# Designing a minibinder for a UspA-like protein

The starting design is a 93-residue minibinder that lays its second strand along its target, the universal stress protein UspA-like protein of Halococcus thailandensis.

Target sequence: MGALGGVADDLLIPTDGSEPAAAAVSHGIAIAEAIGARIHAVNIIDADALAPTPEHTAPKKLLDRFEAEGERTTGEIATRATNAGVDVTTSVREGYPTRDLLAYADAHNIDLIAMGTTGQTNLNRYLLGSTAERVIRHAEVPVLAVNAKGSMKR

Starting binder sequence: KKRRVLVEVVVEREDDDGDKYSDFAVVNAWADDDDKLYDTALKIIRLFLAPFEILDPFLEFVEAELNDPEAKEDEFSSGGTTVTVTIIYFDDD

Co-folded model of the target and the binder:
Amino acid sequence: MGALGGVADDLLIPTDGSEPAAAAVSHGIAIAEAIGARIHAVNIIDADALAPTPEHTAPKKLLDRFEAEGERTTGEIATRATNAGVDVTTSVREGYPTRDLLAYADAHNIDLIAMGTTGQTNLNRYLLGSTAERVIRHAEVPVLAVNAKGSMKR
Amino acid sequence: KKRRVLVEVVVEREDDDGDKYSDFAVVNAWADDDDKLYDTALKIIRLFLAPFEILDPFLEFVEAELNDPEAKEDEFSSGGTTVTVTIIYFDDD
């Protein structure tokens, strides 16, 4: 375990700006502040959404729109992290979410991945979303998956 | 190879106004013969629980569950708060 035992740690918060990620951002920033870690706010633009077949490339206008959204959502994380006194870097790249999040984690020596989940409570019946579940199954570092909506009134 | 696990922690509580809340987190970890799963997962879970201002007996309960090789799903309740810990093994047996 390197993340929580190190002097300076790196935390990965993947995001697409959707509500499932918001609680992970809040918890990730709180953790990073508590242990003095830097945050990596990363958006992977899903290549399948841009060009469902390899023979077709996305129109530049569509790619520009996804890039702007990625910059907006990672920028929102960066603003929140900076306001909490936490160092942050952002990255927007085109690729395949699970593969490229894991590749990023390896290349940047990420110690903890914080993700949102859209499941109900109970491990056997919760829905993590396809990306979160795949990241949990294949990551070589700890993954914290939190209820995307945070505390829910019952 | 190390066994992989998921640890789910569910917090259910009632605030001073009588409103009831539920939240949860899942942490992957690696069980091994030497207790290393426990140390990493416990640290992450305590960081998740910190904003809830969980009382010490609940934290001791979570720690005991992570140290128990036979634990699968247990809960501890006191007052209007319940913490449930569930441990599931992946297919890396």
């Amino acid at each position: 375990m390197g993340a929580l035992g190190g002097v300076a740690d790196d935390l990965l918060i993947p995001t697409d700006g959707s509500e499932p990620a918001a609680a992970a951002v809040s918890h990730g920033i709180a953790i990073a502040e508590a242990i003095g870690a830097r945050i990596h706010a990363v958006n992977i633009i899903d290549a399948d959404a841009l060009a469902p077949t390899p023979e077709h490339t996305a129109p530049k206008k569509l790619l520009d729109r996804f890039e702007a959204e990625g910059e907006r959502t990672t920028g929102e994380i960066a603003t929140r992290a900076t306001n909490a006194g936490v160092d942050v870097t952002t990255s927007v790249r085109e690729g395949y979410p699970t593969r490229d999040l894991l590749a990023y984690a390896d290349a940047h020596n990420i110690d903890l991945i914080a993700m949102g989940t859209t499941g109900q409570t109970n491990l056997n019946r919760y829905l993590l979303g396809s990306t979160a579940e795949r990241v949990i199954r294949h990551a070589e570092v700890p993954v914290l998956a939190v209820n995307a909506k945070g505390s829910m009134k019952r | 190879k190390k066994r992989r696990v998921l640890v789910e922690v569910v917090v259910e509580r009632e605030d001073d106004d009588g409103d009831k809340y539920s939240d949860f987190a899942v942490v992957n970890a690696w069980a091994d013969d030497d207790d290393k799963l426990y140390d990493t997962a416990l640290k992450i879970i305590r960081l998740f629980l910190a904003p809830f201002e969980i009382l010490d007996p609940f934290l001791e309960f979570v720690e005991a569950e992570l140290n128990d090789p036979e634990a699968k799903e247990d809960e501890f309740s006191s007052g209007g708060t319940t913490v449930t810990v569930t441990i599931i093994y992946f297919d890396d047996d």

That strand makes backbone hydrogen bonds with the target's Val143, Ala145, Asn147 and C-terminal tail. The binder's first helix covers a greasy patch that includes the target's Ile31, Pro142 and Leu144, while its first and fourth strands meet the target's Leu123 and Arg137. All structures and outcomes here are computed predictions, and none has been checked by experiment.

Each candidate edits the template, meaning the best binder so far, and is compared with it.

## 1. Do arginine 4 to histidine, glutamate 8 to valine, lysine 20 to aspartate and threonine 86 to glycine sacrifice binding strength?

Yes, predicted strength falls sharply. On the binder's first strand, positions 4 and 8 lose hydrogen bonds to the backbone of target Arg137, Asn122 and Leu123, though Val8 finds target Tyr126. Asp20 stops pairing with target Arg154, and Gly86 has no side chain to rest on target Leu123. Any of these losses could contribute.

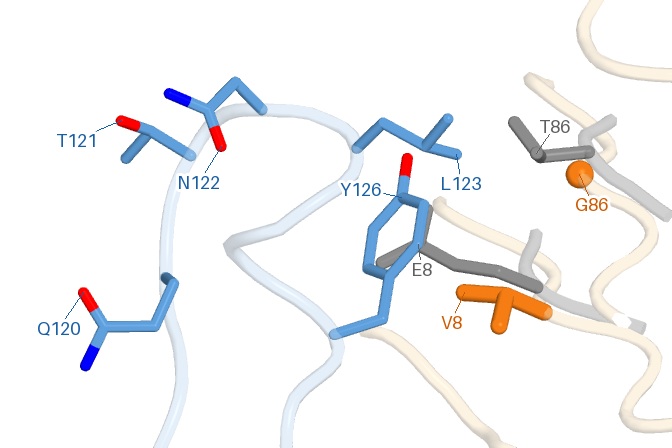
Glutamate 8 to valine and threonine 86 to glycine near target Asn122, Leu123 and Tyr126, with old side chains gray, new ones orange and target residues blue. Here and below, any dashes link polar atoms that lie close in one sampled model; only those that persist from model to model count as bonds in the text.

## 2. How should serine 22 to glutamate with valine 26 to leucine rank against the template?

Above it in predicted binding. Both sit on the pairing strand and keep their backbone bonds. The longer Glu22 reaches target Thr121 with a hydrogen bond, and Leu26 packs against target Ala145 where valine met Leu123. Extra reach may help at either position, and both edits enter the template.

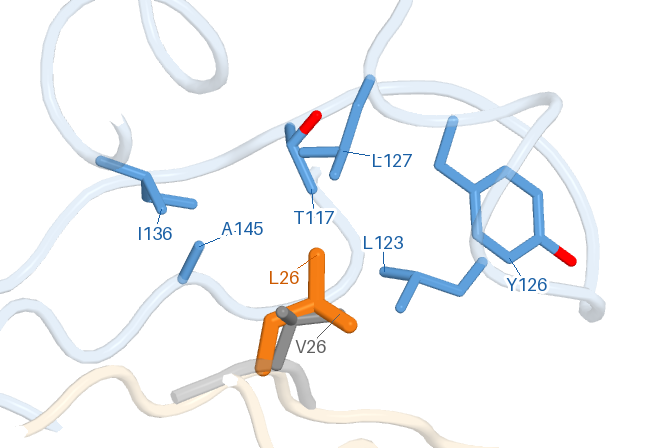
Valine 26 to leucine among target Leu123, Ile136 and Ala145.

## 3. Is isoleucine 44 to leucine better, worse or the same for binding?

Worse, by prediction. In the binder's first helix, Ile44 lies against target Leu112, Pro142 and Leu144. Leucine keeps Leu112 but trades the others for target Leu4. The two side chains are equally large and greasy, so the patch probably selects for shape.

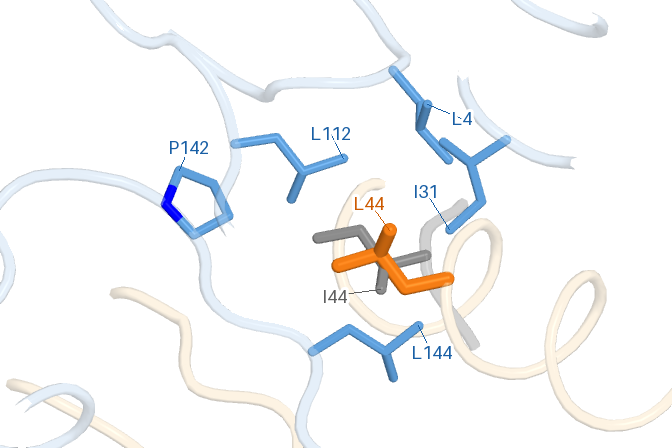
Isoleucine 44 to leucine beside target Leu4, Leu112, Pro142 and Leu144.

## 4. Do leucine 6 to valine, aspartate 23 to serine, asparagine 28 to serine and leucine 47 to phenylalanine help or harm binding?

They are predicted to harm it greatly. On the pairing strand, Ser23 loses aspartate's hydrogen bonds to target Ser151, and Ser28 loses asparagine's side-chain bonds to the backbone of target Ile136 and Val143. Serine may be too short for these jobs. Val6 remains marginal, and helical Phe47 adds contact with target Ala34.

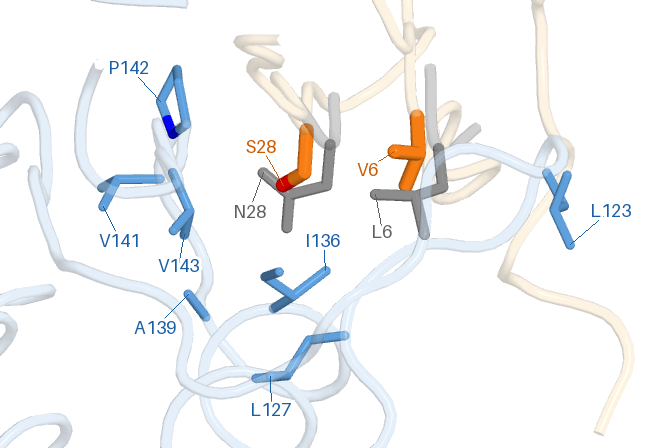
Asparagine 28 to serine and leucine 6 to valine near target Leu127, Ile136 and Val143.

## 5. Do leucine 6 to alanine, glutamate 22 to glutamine, isoleucine 44 to proline and isoleucine 88 to alanine cost binding strength?

Yes, a great deal in the prediction. Gln22 loses its bonds to target Thr121 and Met152. Pro44 lets go of target Leu144, and proline, lacking a backbone NH, may strain the helix. Both alanines touch target Leu123 but leave less bulk on the binder's sheet. No single cause is isolated.

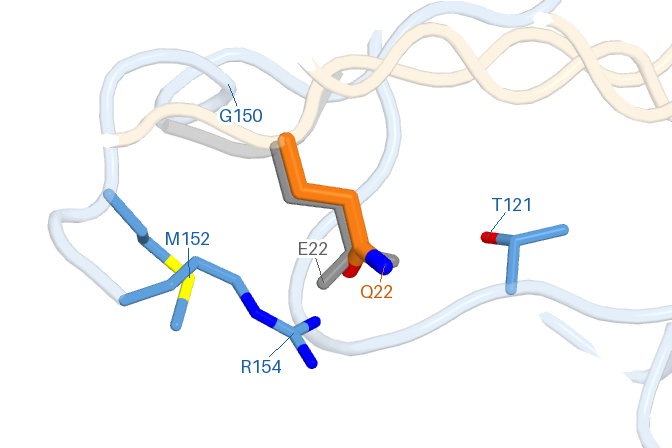
Glutamate 22 to glutamine near target Thr121, Met152 and Arg154.

## 6. Where does leucine 6 to asparagine with tryptophan 30 to lysine rank?

Far below the template in modelled binding. Toward the end of the pairing strand, Lys30 replaces packing against target Glu140 with a salt bridge, while Asn6 only grazes target Tyr126. An exposed charge pair often gains little over contact with water, and may not repay the loss of two hydrophobic side chains.

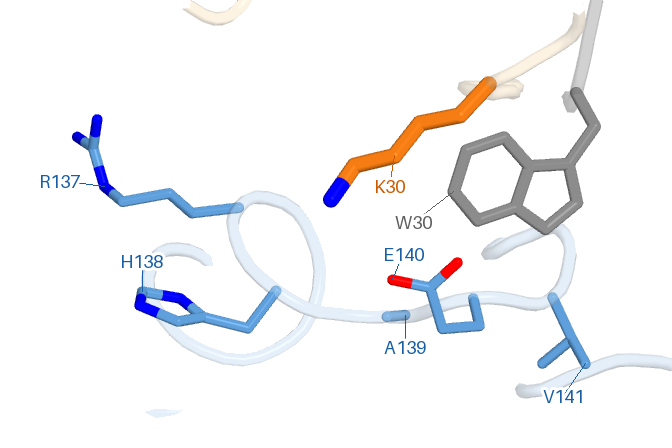
Tryptophan 30 to lysine beside target Ala139, Glu140 and Val141.

## 7. Is leucine 6 to glutamate, on its own, better, worse or the same?

Much worse in predicted binding. Leu6 only brushes target Leu127 and Ile136, and glutamate is similarly peripheral. Yet the binder's nearby Arg4 loses its hydrogen bonds to the backbone of target Ile136, Arg137 and Ala139. A charge in these greasy surroundings may unsettle the first strand or draw the arginine away.

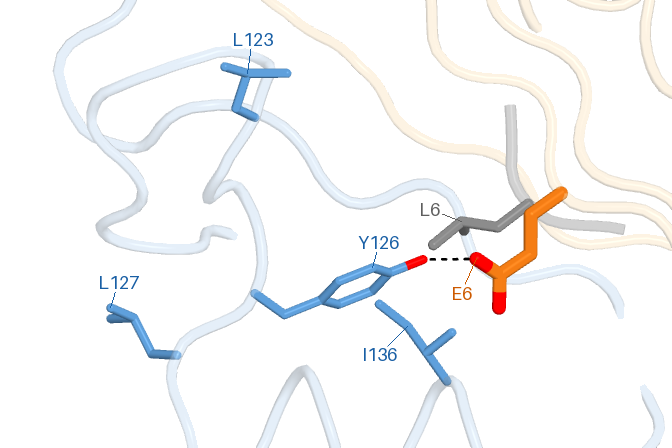
Leucine 6 to glutamate near target Tyr126, Leu127 and Ile136.

## 8. Does tryptophan 30 to tyrosine help or harm?

It harms predicted binding severely. Tryptophan leans on target Glu140, whereas tyrosine finds no lasting contact, so one aromatic ring does not stand in for another here. The lost packing may matter, but it hardly explains so large a drop.

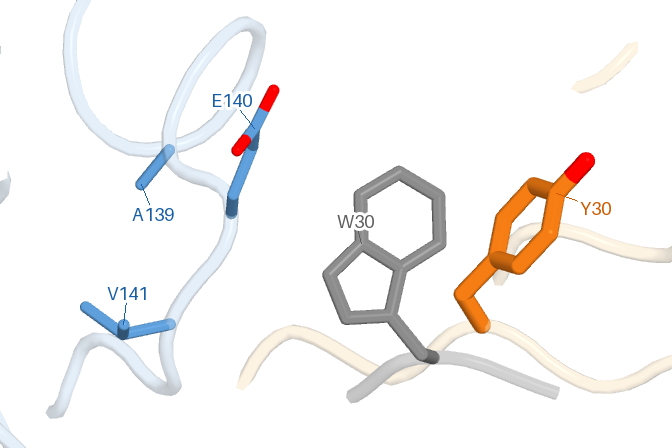
Tryptophan 30 to tyrosine beside target Ala139, Glu140 and Val141.

## 9. Do arginine 4 to alanine, lysine 20 to methionine, leucine 26 to lysine and phenylalanine 48 to leucine give up binding strength?

Yes, predicted binding is far weaker, and the binder cannot be placed reliably, so its new contacts are unknown. The edits remove the arginine that bonds to the backbone around target Arg137 and the ring lying against target His27 and Val146. They also put a charge where leucine meets target Ala145. Each is a plausible liability.

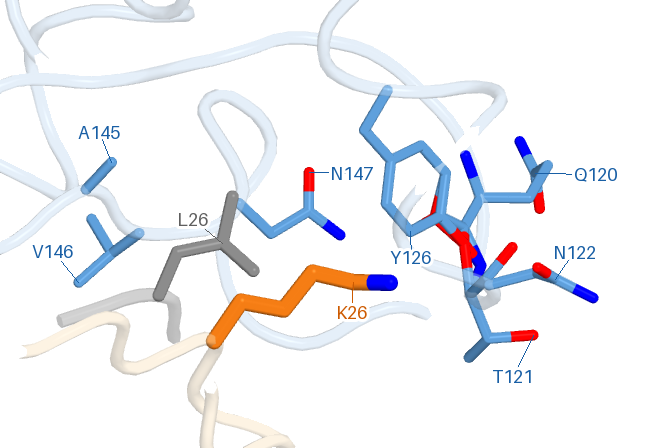
Leucine 26 to lysine near target Tyr126 and Ala145, with the candidate laid onto the template's pose.

## 10. How do aspartate 23 to leucine, alanine 25 to valine, asparagine 28 to tryptophan and isoleucine 88 to tyrosine rank together?

Far below the template in computed binding. The binder shifts: Leu23 leaves target Ser151 for His27 and Ala148, and binder Asp19 and Lys20 release target Lys153 and Arg154. Val25 gains target Leu144, Trp28 keeps its backbone pairing with target Val143, and Tyr88 slips off target Leu123. The added bulk may push the strand away from the tail.

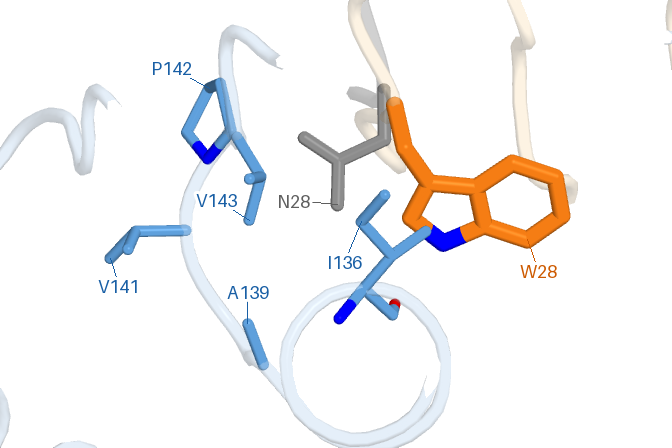
Asparagine 28 to tryptophan among target Ile136, Pro142 and Val143.

## 11. Is asparagine 28 to tyrosine with phenylalanine 48 to glutamine better, worse or the same?

Far worse by prediction, with no trustworthy arrangement of the complex. Tyrosine replaces a compact amide bonded to the backbone of target Ile136 and Val143, and glutamine replaces the ring against target His27 and Val146. Crowding at one site or lost hydrophobic cover at the other could be responsible.

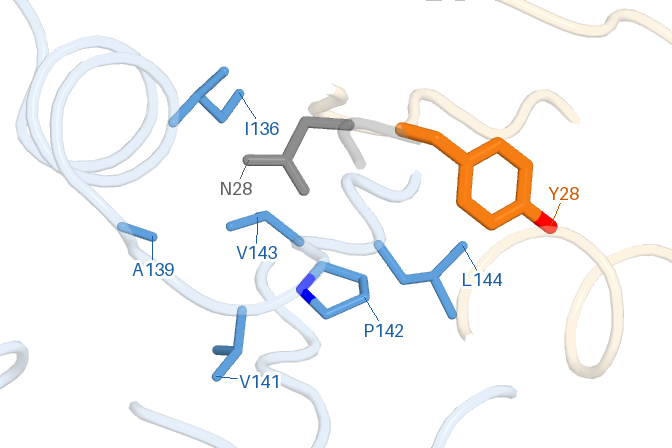
Asparagine 28 to tyrosine near target Ile136, Pro142 and Val143.

## 12. Does tryptophan 30 to valine help or harm?

It helps predicted binding and is carried forward. Valine keeps the packing against target Glu140 and adds Val141. Elsewhere, binder Phe24 gains target Gly119, while binder Asn28 loses some contact. Unlike lysine or tyrosine, valine is compact and branched near the backbone, which suits a strand and may let it sit closer to this loop.

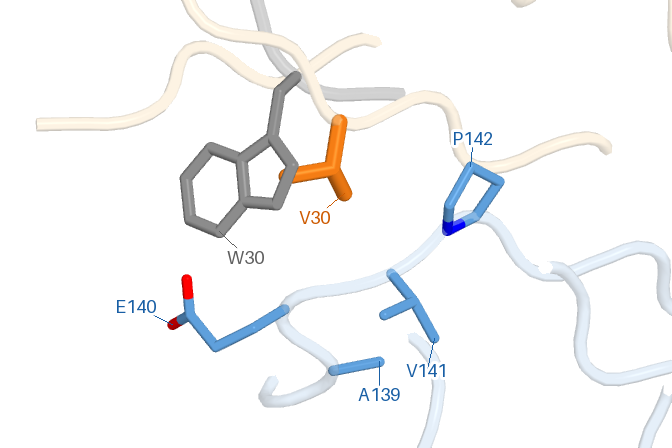
Tryptophan 30 to valine beside target Glu140, Val141 and Pro142.

## 13. Does proline 51 to serine sacrifice binding strength?

No, predicted strength is about preserved. In the first helix, proline skims target His27, and serine forms a hydrogen bond to it. That bond may merely replace one with water. The template stays as it is.

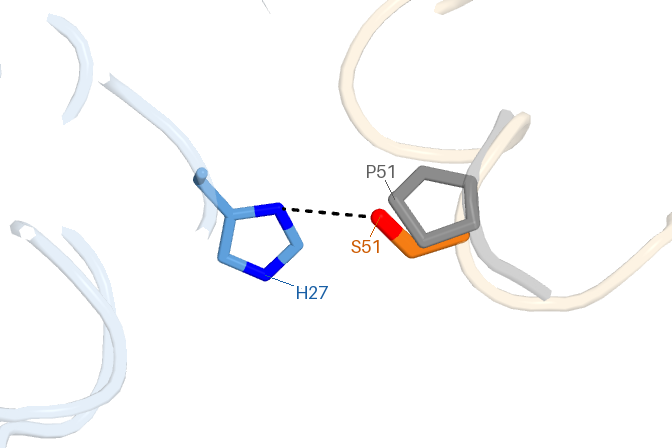
Proline 51 to serine beside target His27.

## 14. Where do alanine 29 to valine, phenylalanine 48 to tyrosine, proline 51 to serine and glutamate 60 to serine rank together?

Above the template in predicted binding, so all four are kept. Tyr48 preserves the ring contact with target His27 and Val146, and Ser51 again bonds to that histidine. Val29, on the pairing strand, grazes target Pro142, while Ser60, in the second helix, makes no lasting target contact. Since Ser51 alone changes little, the gain probably involves the other edits, though the contacts do not show which.

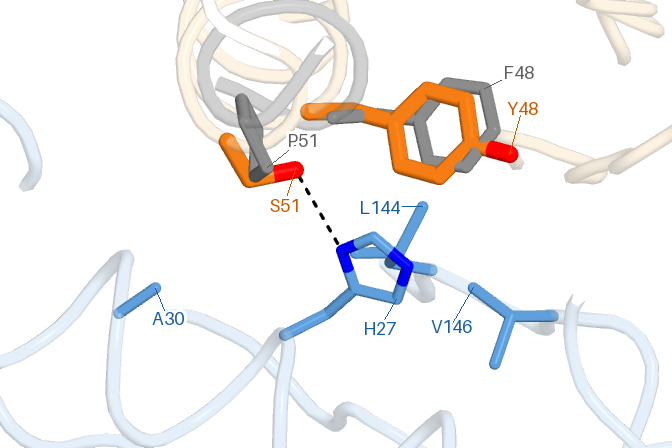
Phenylalanine 48 to tyrosine and proline 51 to serine near target His27 and Val146.

## 15. Are leucine 6 to asparagine, isoleucine 44 to glutamine, leucine 47 to tryptophan and isoleucine 88 to threonine better, worse or the same?

Much worse in modelled binding. Gln44 retains only target Leu112 from the greasy patch, and Trp47 trades target Ile35 for Ala34. On the sheet, Asn6 and Thr88 lose touch with target Ile136 and Tyr126, respectively. Polar groups probably suit these hydrophobic surfaces poorly.

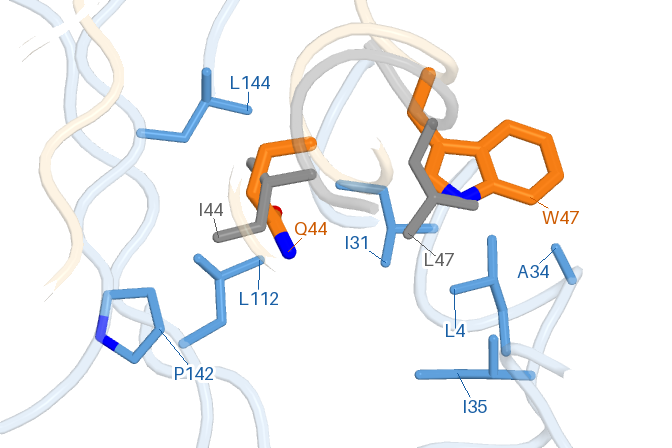
Isoleucine 44 to glutamine and leucine 47 to tryptophan near target Ile31, Leu112 and Leu144.

## 16. Does lysine 43 to methionine help or harm?

Neither, really: predicted binding is about level, and the edit is not kept. From the first helix, both side chains only brush target Leu4, so removing the charge probably matters little at this edge.

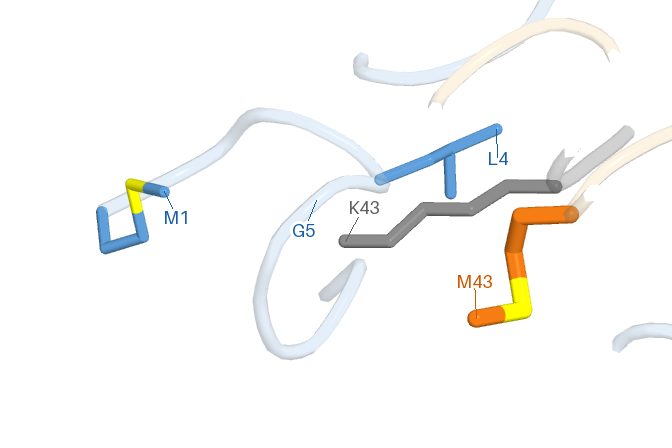
Lysine 43 to methionine beside target Met1, Leu4 and Gly5.

## What does this target want from a binder?

The best design comes from candidate 14 and includes the edits of candidates 2 and 12. It is predicted to bind far better than the start, with a confidently modelled interface.

Final binder sequence: KKRRVLVEVVVEREDDDGDKYEDFALVNVVADDDDKLYDTALKIIRLYLASFEILDPFLSFVEAELNDPEAKEDEFSSGGTTVTVTIIYFDDD

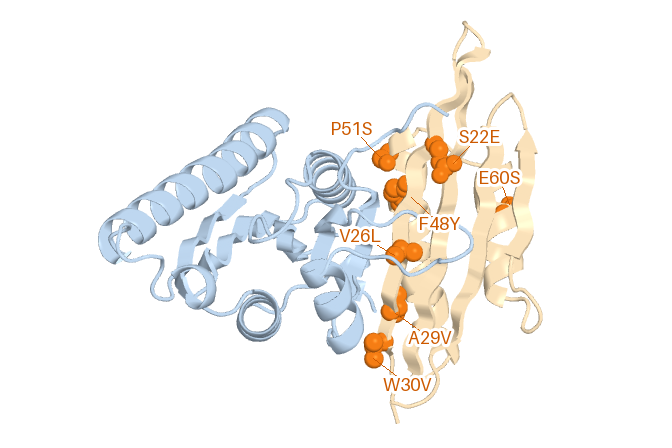
The final complex, with the target pale blue, the binder pale orange and side chains that differ from the start as orange spheres.

The predictions favor a binder strand paired with target Val143, Ala145, Asn147 and the tail. Along it, binder Asp19 and Glu22 complement target Lys153 and Arg154, Asp23 bonds to target Ser151, and Phe24 and Leu26 supply hydrophobic packing. Position 28 fares best with its original asparagine, and position 30 with a compact valine.

On the binder's helix, they favor isoleucine at 44 against target Leu112, Pro142 and Leu144, leucine at 47 against target Ile31, and an aromatic ring at 48 against target His27 and Val146. Positions 43 and 51 appear more tolerant. On the sheet, they favor Arg4 reaching the target's backbone, with hydrophobic Leu6 and Ile88 nearby.

The clearest things to avoid, each predicted to hurt alone, are glutamate at 6, tyrosine at 30 and leucine at 44. Large rings at 28 and polar residues at 44 or 48 also look unfavorable, though they appear only alongside other edits.